Mutating an antibody Fv against a Bradyrhizobium helix-turn-helix protein

The target, an HTH cro/C1-type domain-containing protein from unclassified Bradyrhizobium: MNKVQRIKSPSGEDMVVLSAADYERLVEAAEDQRDSEIAERSRKAIERGEIETLTSAEAKELLATKSPLAFWRNKRGLTQGALSKASGVAQGFISEIEAGNKPGTAATLKKLATVLKLTVDDLI

The starting Fv, its heavy (HC) and light (LC) chains each numbered sequentially: VH: QVQLQQSGAEVKKPGSSVKVSCKASGGTFRNGAISWVRQAPGQGLEWMGGIILWDGSTNYAQKFQGRVTITADESTSTAYMELSSLRSEDTAVYYCAQLMFSTDVDEYWGKGTLVTVSS VL: SYVLTQPPSASGTPGQRVAISCSGSNSNDDDSGFHWYQQLPGAAPKLLIYSNSNRGSGVPDRFSGSNSGTSASLAISRLQSEDEADYYCAALDGSDNTWVFGGGTKVTVL

Predicted structure:
Amino acid sequence: MNKVQRIKSPSGEDMVVLSAADYERLVEAAEDQRDSEIAERSRKAIERGEIETLTSAEAKELLATKSPLAFWRNKRGLTQGALSKASGVAQGFISEIEAGNKPGTAATLKKLATVLKLTVDDLI
Amino acid sequence: QVQLQQSGAEVKKPGSSVKVSCKASGGTFRNGAISWVRQAPGQGLEWMGGIILWDGSTNYAQKFQGRVTITADESTSTAYMELSSLRSEDTAVYYCAQLMFSTDVDEYWGKGTLVTVSS
Amino acid sequence: SYVLTQPPSASGTPGQRVAISCSGSNSNDDDSGFHWYQQLPGAAPKLLIYSNSNRGSGVPDRFSGSNSGTSASLAISRLQSEDEADYYCAALDGSDNTWVFGGGTKVTVL
Repeated sequence: MNKVQRIKSPSGEDMVVLSAADYERLVEAAEDQRDSEIAERSRKAIERGEIETLTSAEAKELLATKSPLAFWRNKRGLTQGALSKASGVAQGFISEIEAGNKPGTAATLKKLATVLKLTVDDLI
Repeated sequence: QVQLQQSGAEVKKPGSSVKVSCKASGGTFRNGAISWVRQAPGQGLEWMGGIILWDGSTNYAQKFQGRVTITADESTSTAYMELSSLRSEDTAVYYCAQLMFSTDVDEYWGKGTLVTVSS
Repeated sequence: SYVLTQPPSASGTPGQRVAISCSGSNSNDDDSGFHWYQQLPGAAPKLLIYSNSNRGSGVPDRFSGSNSGTSASLAISRLQSEDEADYYCAALDGSDNTWVFGGGTKVTVL
């Protein structure tokens, strides 16, 4: 706090000057905090019986994925077409959700979650 | 490979009820859904309702709401469809079909159960 | 309520292409796909096409499905005598999550 230099930008914004090493250290600490928070939420959910137990490799894949829907669908052994037939959700809509192009409505995610033996929260 | 064995043909009087069974063998019973579909003589297919096997949730066609009850017993791998307040127009073959939630879309059909409603 | 309309019959000679339409009474929303069933005489139905265009297990590639807007089509190329059957489309009614069958199309092979 007391070692940080403060300056004004040309537009009058308050700014802070940091070394590149200090900036990188703060970024790494923020990333480590986020990783710890995710691990703690997962541990508590397991203790409450709220999530299926995953291997270490699967847990890392789920944390890194941009599509929880694709992760769980593959873990259940379903193609997009098979999930579409089972849930009644259009196959193209499943594809758009997995690509990150559409968020899916709560009603749509509920249909998918029911087939996948999950909750809607598991797919967000 | 899943096989579905349905109960035998039945003759019923108007106003009574019928309960048709559908026993699954050769697969994981909890991993899928069972639908009940009927077909009157010389007519098309009509979806009556279904059950998601792992959580027991049911849904019914509006036409049958209040008259149909679909249940499942995991310990015997058997699903049931009960239709009450029978009328002559309920005379049909009643099929069960199980959709497996698997990589290949596997849907298995029973051979059907003829229910005849006559006075 | 949601209704699927099919022509009652279609016919062709061996080797021809036959197409069967399925028209939905409402807009097909993002929650629907079309499925097709074959019912041979005296048999239970069999899943032929699912989710518009995917062939079921063991279904020959001469069977194909497509959709456009509120409608779907099943095409049978290189028609064979064993294709003589009733064909049903099916879809989910997204308003109440109930399944609906079309009225069926009897295909006759001349």

Nothing was measured; all structures and binding effects were computed.

1. The first mutant combined HC Met100Asp in CDR-H3 with LC Gly33Ala in CDR-L1, where neither original residue held a steady contact. Predicted affinity was higher, and this became the template. LC Ala33 lay against the target's Gly88 and Val89 and formed a backbone hydrogen bond with Gly88, while HC Asp100 only grazed target Ala82. A methyl group may suit that loop, though the mutations weren't separated.

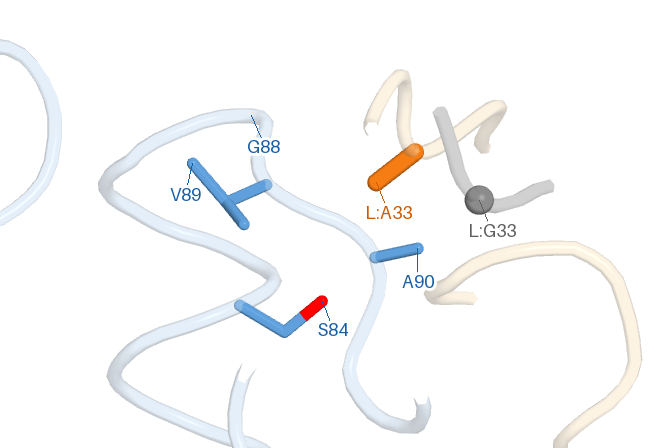
LC Gly33Ala near target Gly88 and Val89, with old side chains gray, new ones orange and target residues blue. Here and below, any dashes link polar atoms that lie close in one sampled model; only those that persist from model to model count as bonds in the text.

2. Next came HC Leu99Ile and LC Asn97Leu, both in CDR3 loops. The leucine had rested on target Lys85 and Ala86; the asparagine had brushed Lys111 and Thr114. Predicted affinity was essentially unchanged, so the template stayed. HC Ile99 lost Ala86 and LC Leu97 remained peripheral, so the effects may have been small or offsetting.

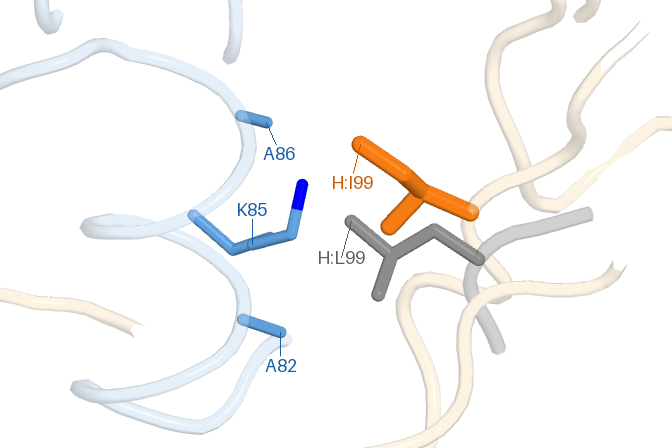
HC Leu99Ile beside target Lys85 and Ala86.

3. HC Glu107Asp shortened a CDR-H3 residue salt-bridged to target Lys85, and LC Tyr50Phe altered a framework ring touching Gly81. The modelled interface deteriorated sharply. LC Phe50 met Lys85, but the salt bridge disappeared, probably because aspartate couldn't reach.

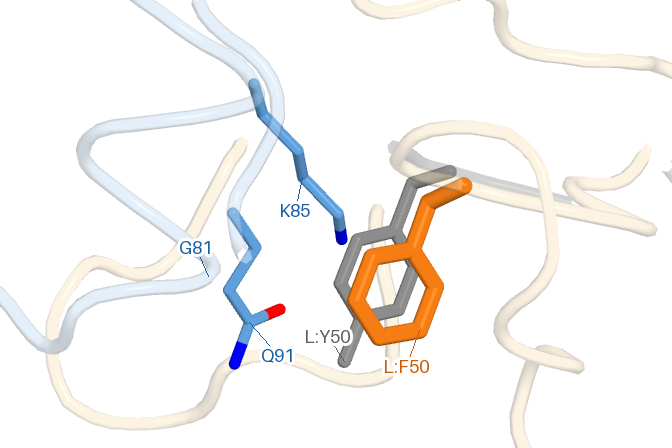
LC Tyr50Phe with target Gly81, Lys85 and Gln91.

4. LC Ala33Gly removed the methyl at target Gly88 and Val89, while LC Asn54Gly removed a CDR-L2 side chain hydrogen-bonded to Gln91. Predicted affinity was much lower. The backbone bond to Gly88 survived, but the packing and the Gln91 bond went, and either loss could have mattered.

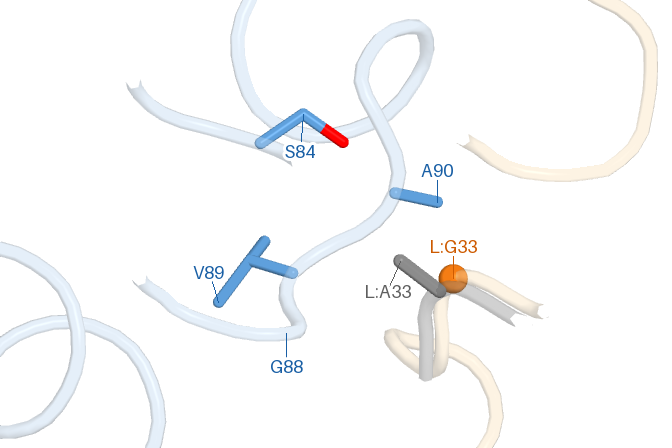
LC Ala33Gly at target Gly88 and Val89.

5. We turn to HC Asn31Leu and LC Trp99Asp. The CDR-H1 asparagine had skimmed target Arg76 and Gly77, and the CDR-L3 tryptophan had covered Gly88. Here the modelled interface deteriorated greatly. Neither replacement kept a steady contact. Glycine leaves backbone exposed, which a broad ring probably covers better than a small charged group.

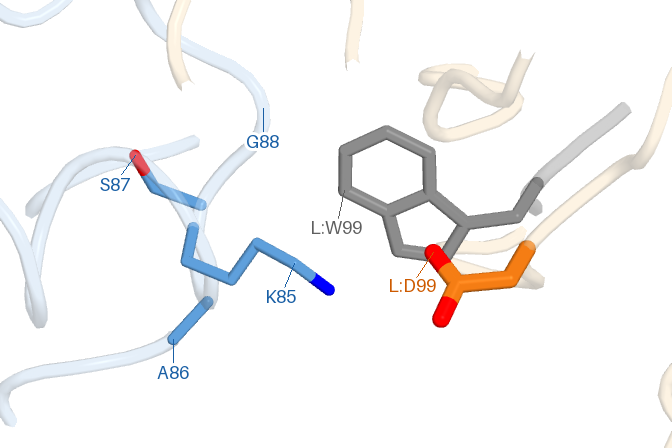
LC Trp99Asp opposite target Lys85 to Gly88.

6. HC Val105Pro replaced a CDR-H3 valine lying along target Gly81, Ala82 and Lys85, and LC Ala33Asn enlarged the residue at Gly88 and Val89. This mutant had far lower predicted affinity, and its position on the target was uncertain. Proline might distort the loop, or asparagine might crowd a tight spot.

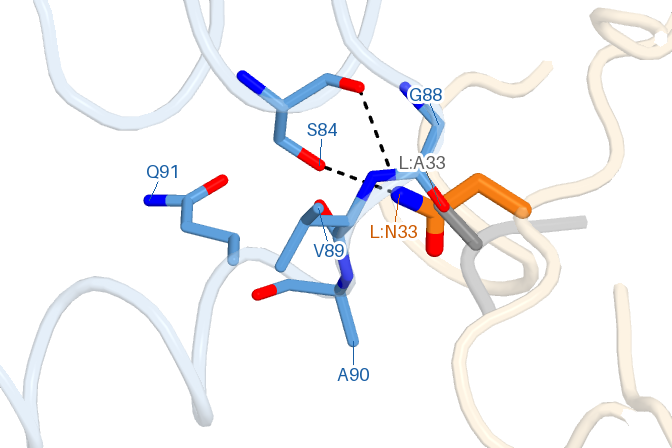
LC Ala33Asn by target Gly88, Val89 and Ala90.

7. HC Phe101Tyr added a hydroxyl to the CDR-H3 ring contacting target Leu78 and Ala86. LC Ser51Ala took one from CDR-L2, where the serine hydrogen-bonded to Ser84 and the Gln91 backbone. The modelled interface deteriorated badly, with no reliable binding arrangement. Lost hydrogen bonding or a polar group in nonpolar surroundings could be responsible.

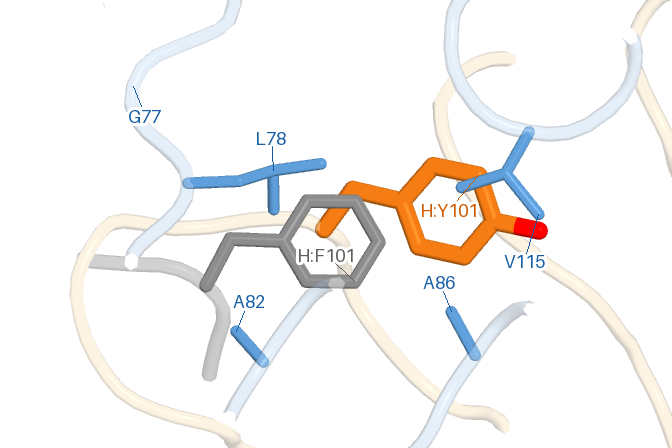
HC Phe101Tyr among target Leu78, Ala86 and Val115.

8. In CDR-H2, HC Trp54Phe and HC Asp55Ser came together. The tryptophan had leaned on target Arg76 and Lys117, and the aspartate had salt-bridged Lys117. The modelled interface improved, giving a new template. HC Phe54 kept both neighbours and added Leu116, while HC Ser55 still touched Lys117. Perhaps the smaller ring fitted better; the salt bridge appeared dispensable in this pairing.

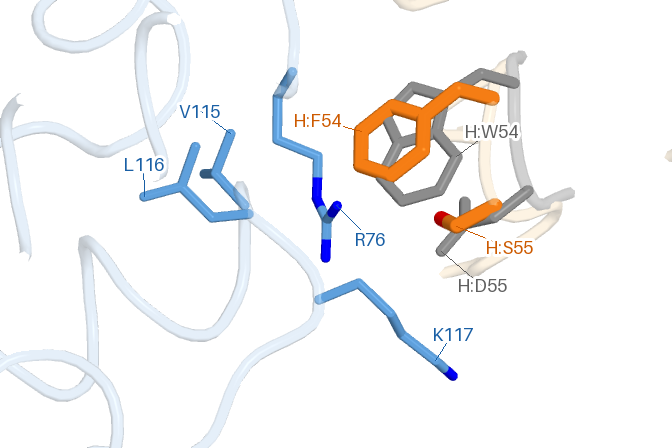
HC Trp54Phe and Asp55Ser with target Arg76, Leu116 and Lys117.

9. LC Ser32Arg changed a CDR-L1 residue just brushing target Gly88 and Ala90. With it came LC Asn97Leu, at the fringe of Lys110, Lys111 and Thr114. Predicted affinity was higher, and both mutations entered the template. LC Arg32 stayed marginal, but LC Leu97 now settled against Lys110 and Thr114. That packing may have helped, although the same leucine brought no net gain in mutant 2.

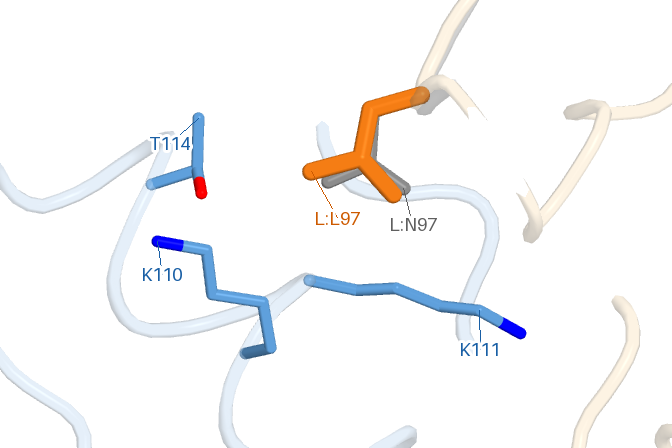
LC Asn97Leu facing target Lys110, Lys111 and Thr114.

10. LC Tyr50Phe returned, now with LC Gly94Met in CDR-L3. The tyrosine had only light contact with target Gly81, Lys85 and Gln91, as did the glycine with Lys111. Predicted affinity came out much lower. LC Phe50 stayed peripheral and LC Met94 reached Gly88 and Lys111, but HC Leu99 and HC Phe101 lost Ala86. The added bulk may have shifted the Fv.

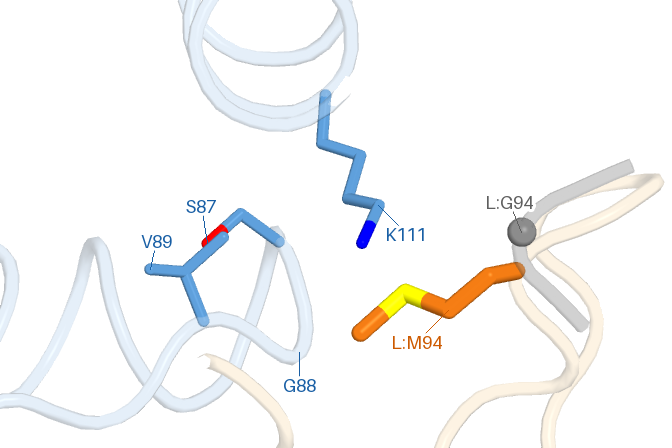
LC Gly94Met near target Gly88 and Lys111.

11. Now consider LC Arg32Lys with LC Ala33Gly. The arginine had grazed target Gly88 and Ala90, and the alanine had nestled against Gly88 and Val89. The modelled interface deteriorated. LC Lys32 behaved much like arginine, whereas LC Gly33 kept only its backbone bond, again suggesting that the methyl mattered.

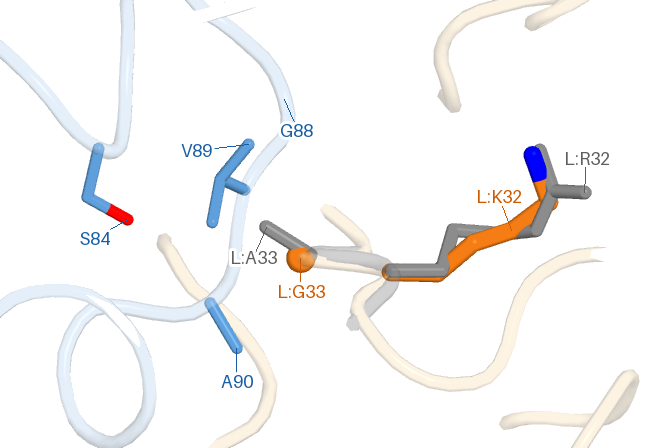
LC Arg32Lys and Ala33Gly along target Gly88 to Ala90.

12. LC Leu92Phe and LC Gly94Gln enlarged CDR-L3 residues facing target Lys111, the leucine closely and the glycine loosely. Predicted affinity was far lower. LC Phe92 added Ser87 and Gly88, and LC Gln94 hydrogen-bonded to Lys111. However, LC Ala33 lost Val89, LC Leu97 lost Lys110, and LC His35 lost its bond to the Lys85 backbone. Crowding seems plausible.

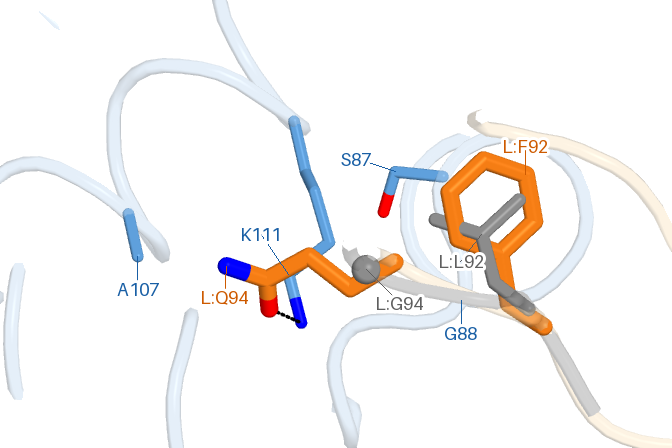
LC Leu92Phe and Gly94Gln with target Ser87, Gly88 and Lys111.

13. HC Ser102Pro altered a CDR-H3 residue skirting target Gly77 and Thr79. LC Asp31Asn neutralized a CDR-L1 residue that salt-bridged Lys111, hydrogen-bonded to Thr108 and the Ala90 backbone, and touched Phe93. The modelled interface deteriorated severely, leaving the binding mode unresolved. The missing charge is a likely cause, though proline could also have strained CDR-H3.

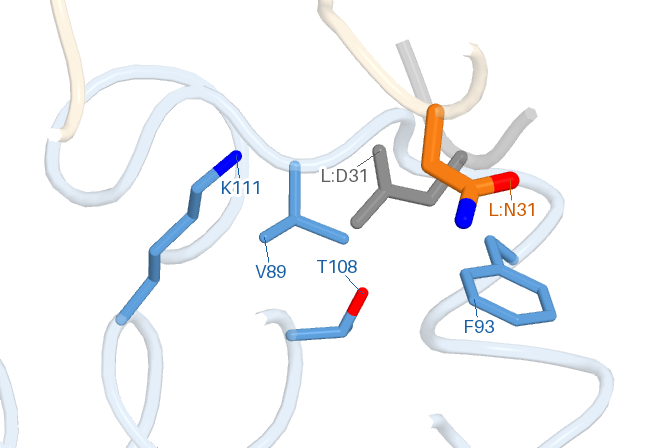
LC Asp31Asn among target Phe93, Thr108 and Lys111.

14. LC Ala33Tyr put a ring where the methyl met target Gly88 and Val89. LC His35Asp, also in CDR-L1, replaced a histidine that lay against Lys85 and bonded to its backbone. Predicted affinity was much lower, and no dependable placement emerged. Tyrosine may have been too large, or the histidine important.

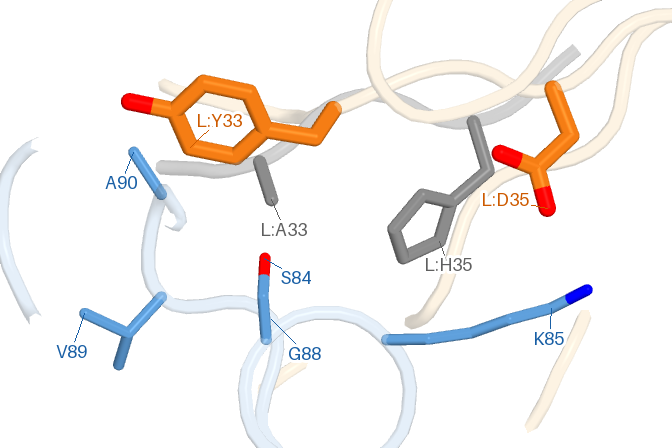
LC Ala33Tyr and His35Asp beside target Lys85, Gly88 and Val89.

15. HC Phe101Tyr was paired with LC Asn52Val in CDR-L2. The phenylalanine had contacted target Leu78, Ala86 and the Thr79 backbone; the asparagine had scarcely reached Ala90. The modelled interface deteriorated markedly. HC Tyr101 touched Leu78, Ala82 and Ala86 but lost the backbone bond to Thr79, and LC Val52 made no steady contact. As in mutant 7, the hydroxyl may have been unwelcome.

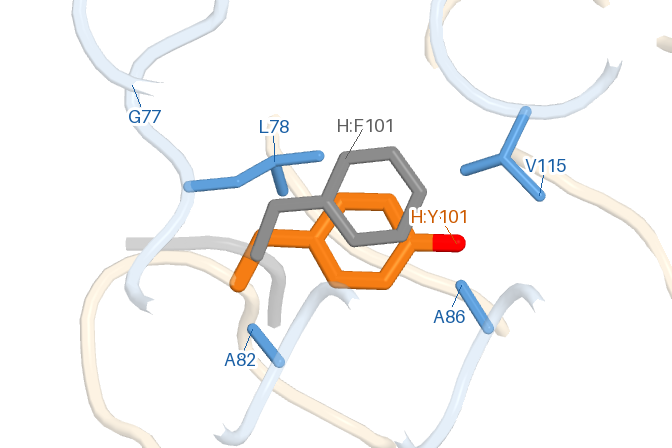
HC Phe101Tyr with target Leu78, Ala82 and Ala86.

The best design was mutant 9, carrying HC Trp54Phe, Asp55Ser and Met100Asp with LC Ser32Arg, Gly33Ala and Asn97Leu. Its interface was confidently modelled, and its predicted affinity was far higher than at the start.

Its sequence: VH: QVQLQQSGAEVKKPGSSVKVSCKASGGTFRNGAISWVRQAPGQGLEWMGGIILFSGSTNYAQKFQGRVTITADESTSTAYMELSSLRSEDTAVYYCAQLDFSTDVDEYWGKGTLVTVSS VL: SYVLTQPPSASGTPGQRVAISCSGSNSNDDDRAFHWYQQLPGAAPKLLIYSNSNRGSGVPDRFSGSNSGTSASLAISRLQSEDEADYYCAALDGSDLTWVFGGGTKVTVL

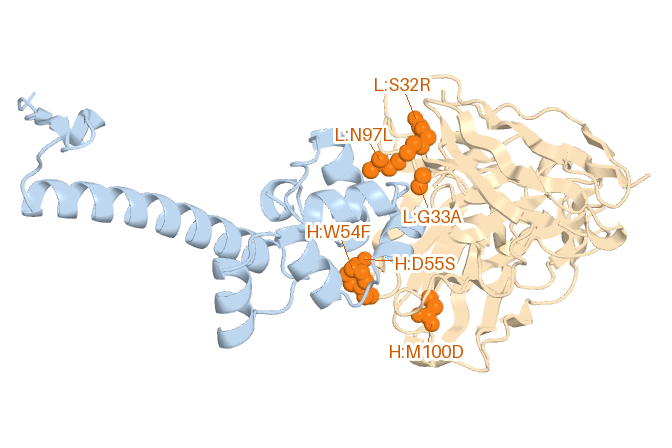
The final complex, with the target pale blue, the Fv pale orange and mutated side chains as orange spheres.

So what does this target want? The predictions favored acidic partners for its lysines: the longer HC Glu107 for Lys85, and LC Asp29 and Asp31 for Lys111. They favored the small LC Ala33 at the target's Gly88–Val89 loop, with LC Trp99 covering Gly88. Nonpolar side chains suited the flanks: HC Phe101 at Leu78 and Ala86, HC Val105 at Gly81, HC Phe54 at Leu116, and LC Leu97 at Lys110 and Thr114. LC His35, Ser51 and Asn54 supplied hydrogen bonds worth keeping.

The predictions argued against shortening HC Glu107, neutralizing LC Asp31, resizing LC Ala33, enlarging LC Gly94, swapping rings at HC Phe101 or LC Tyr50, and adding CDR-H3 prolines. Since mutations always came in pairs, each preference remains an inference.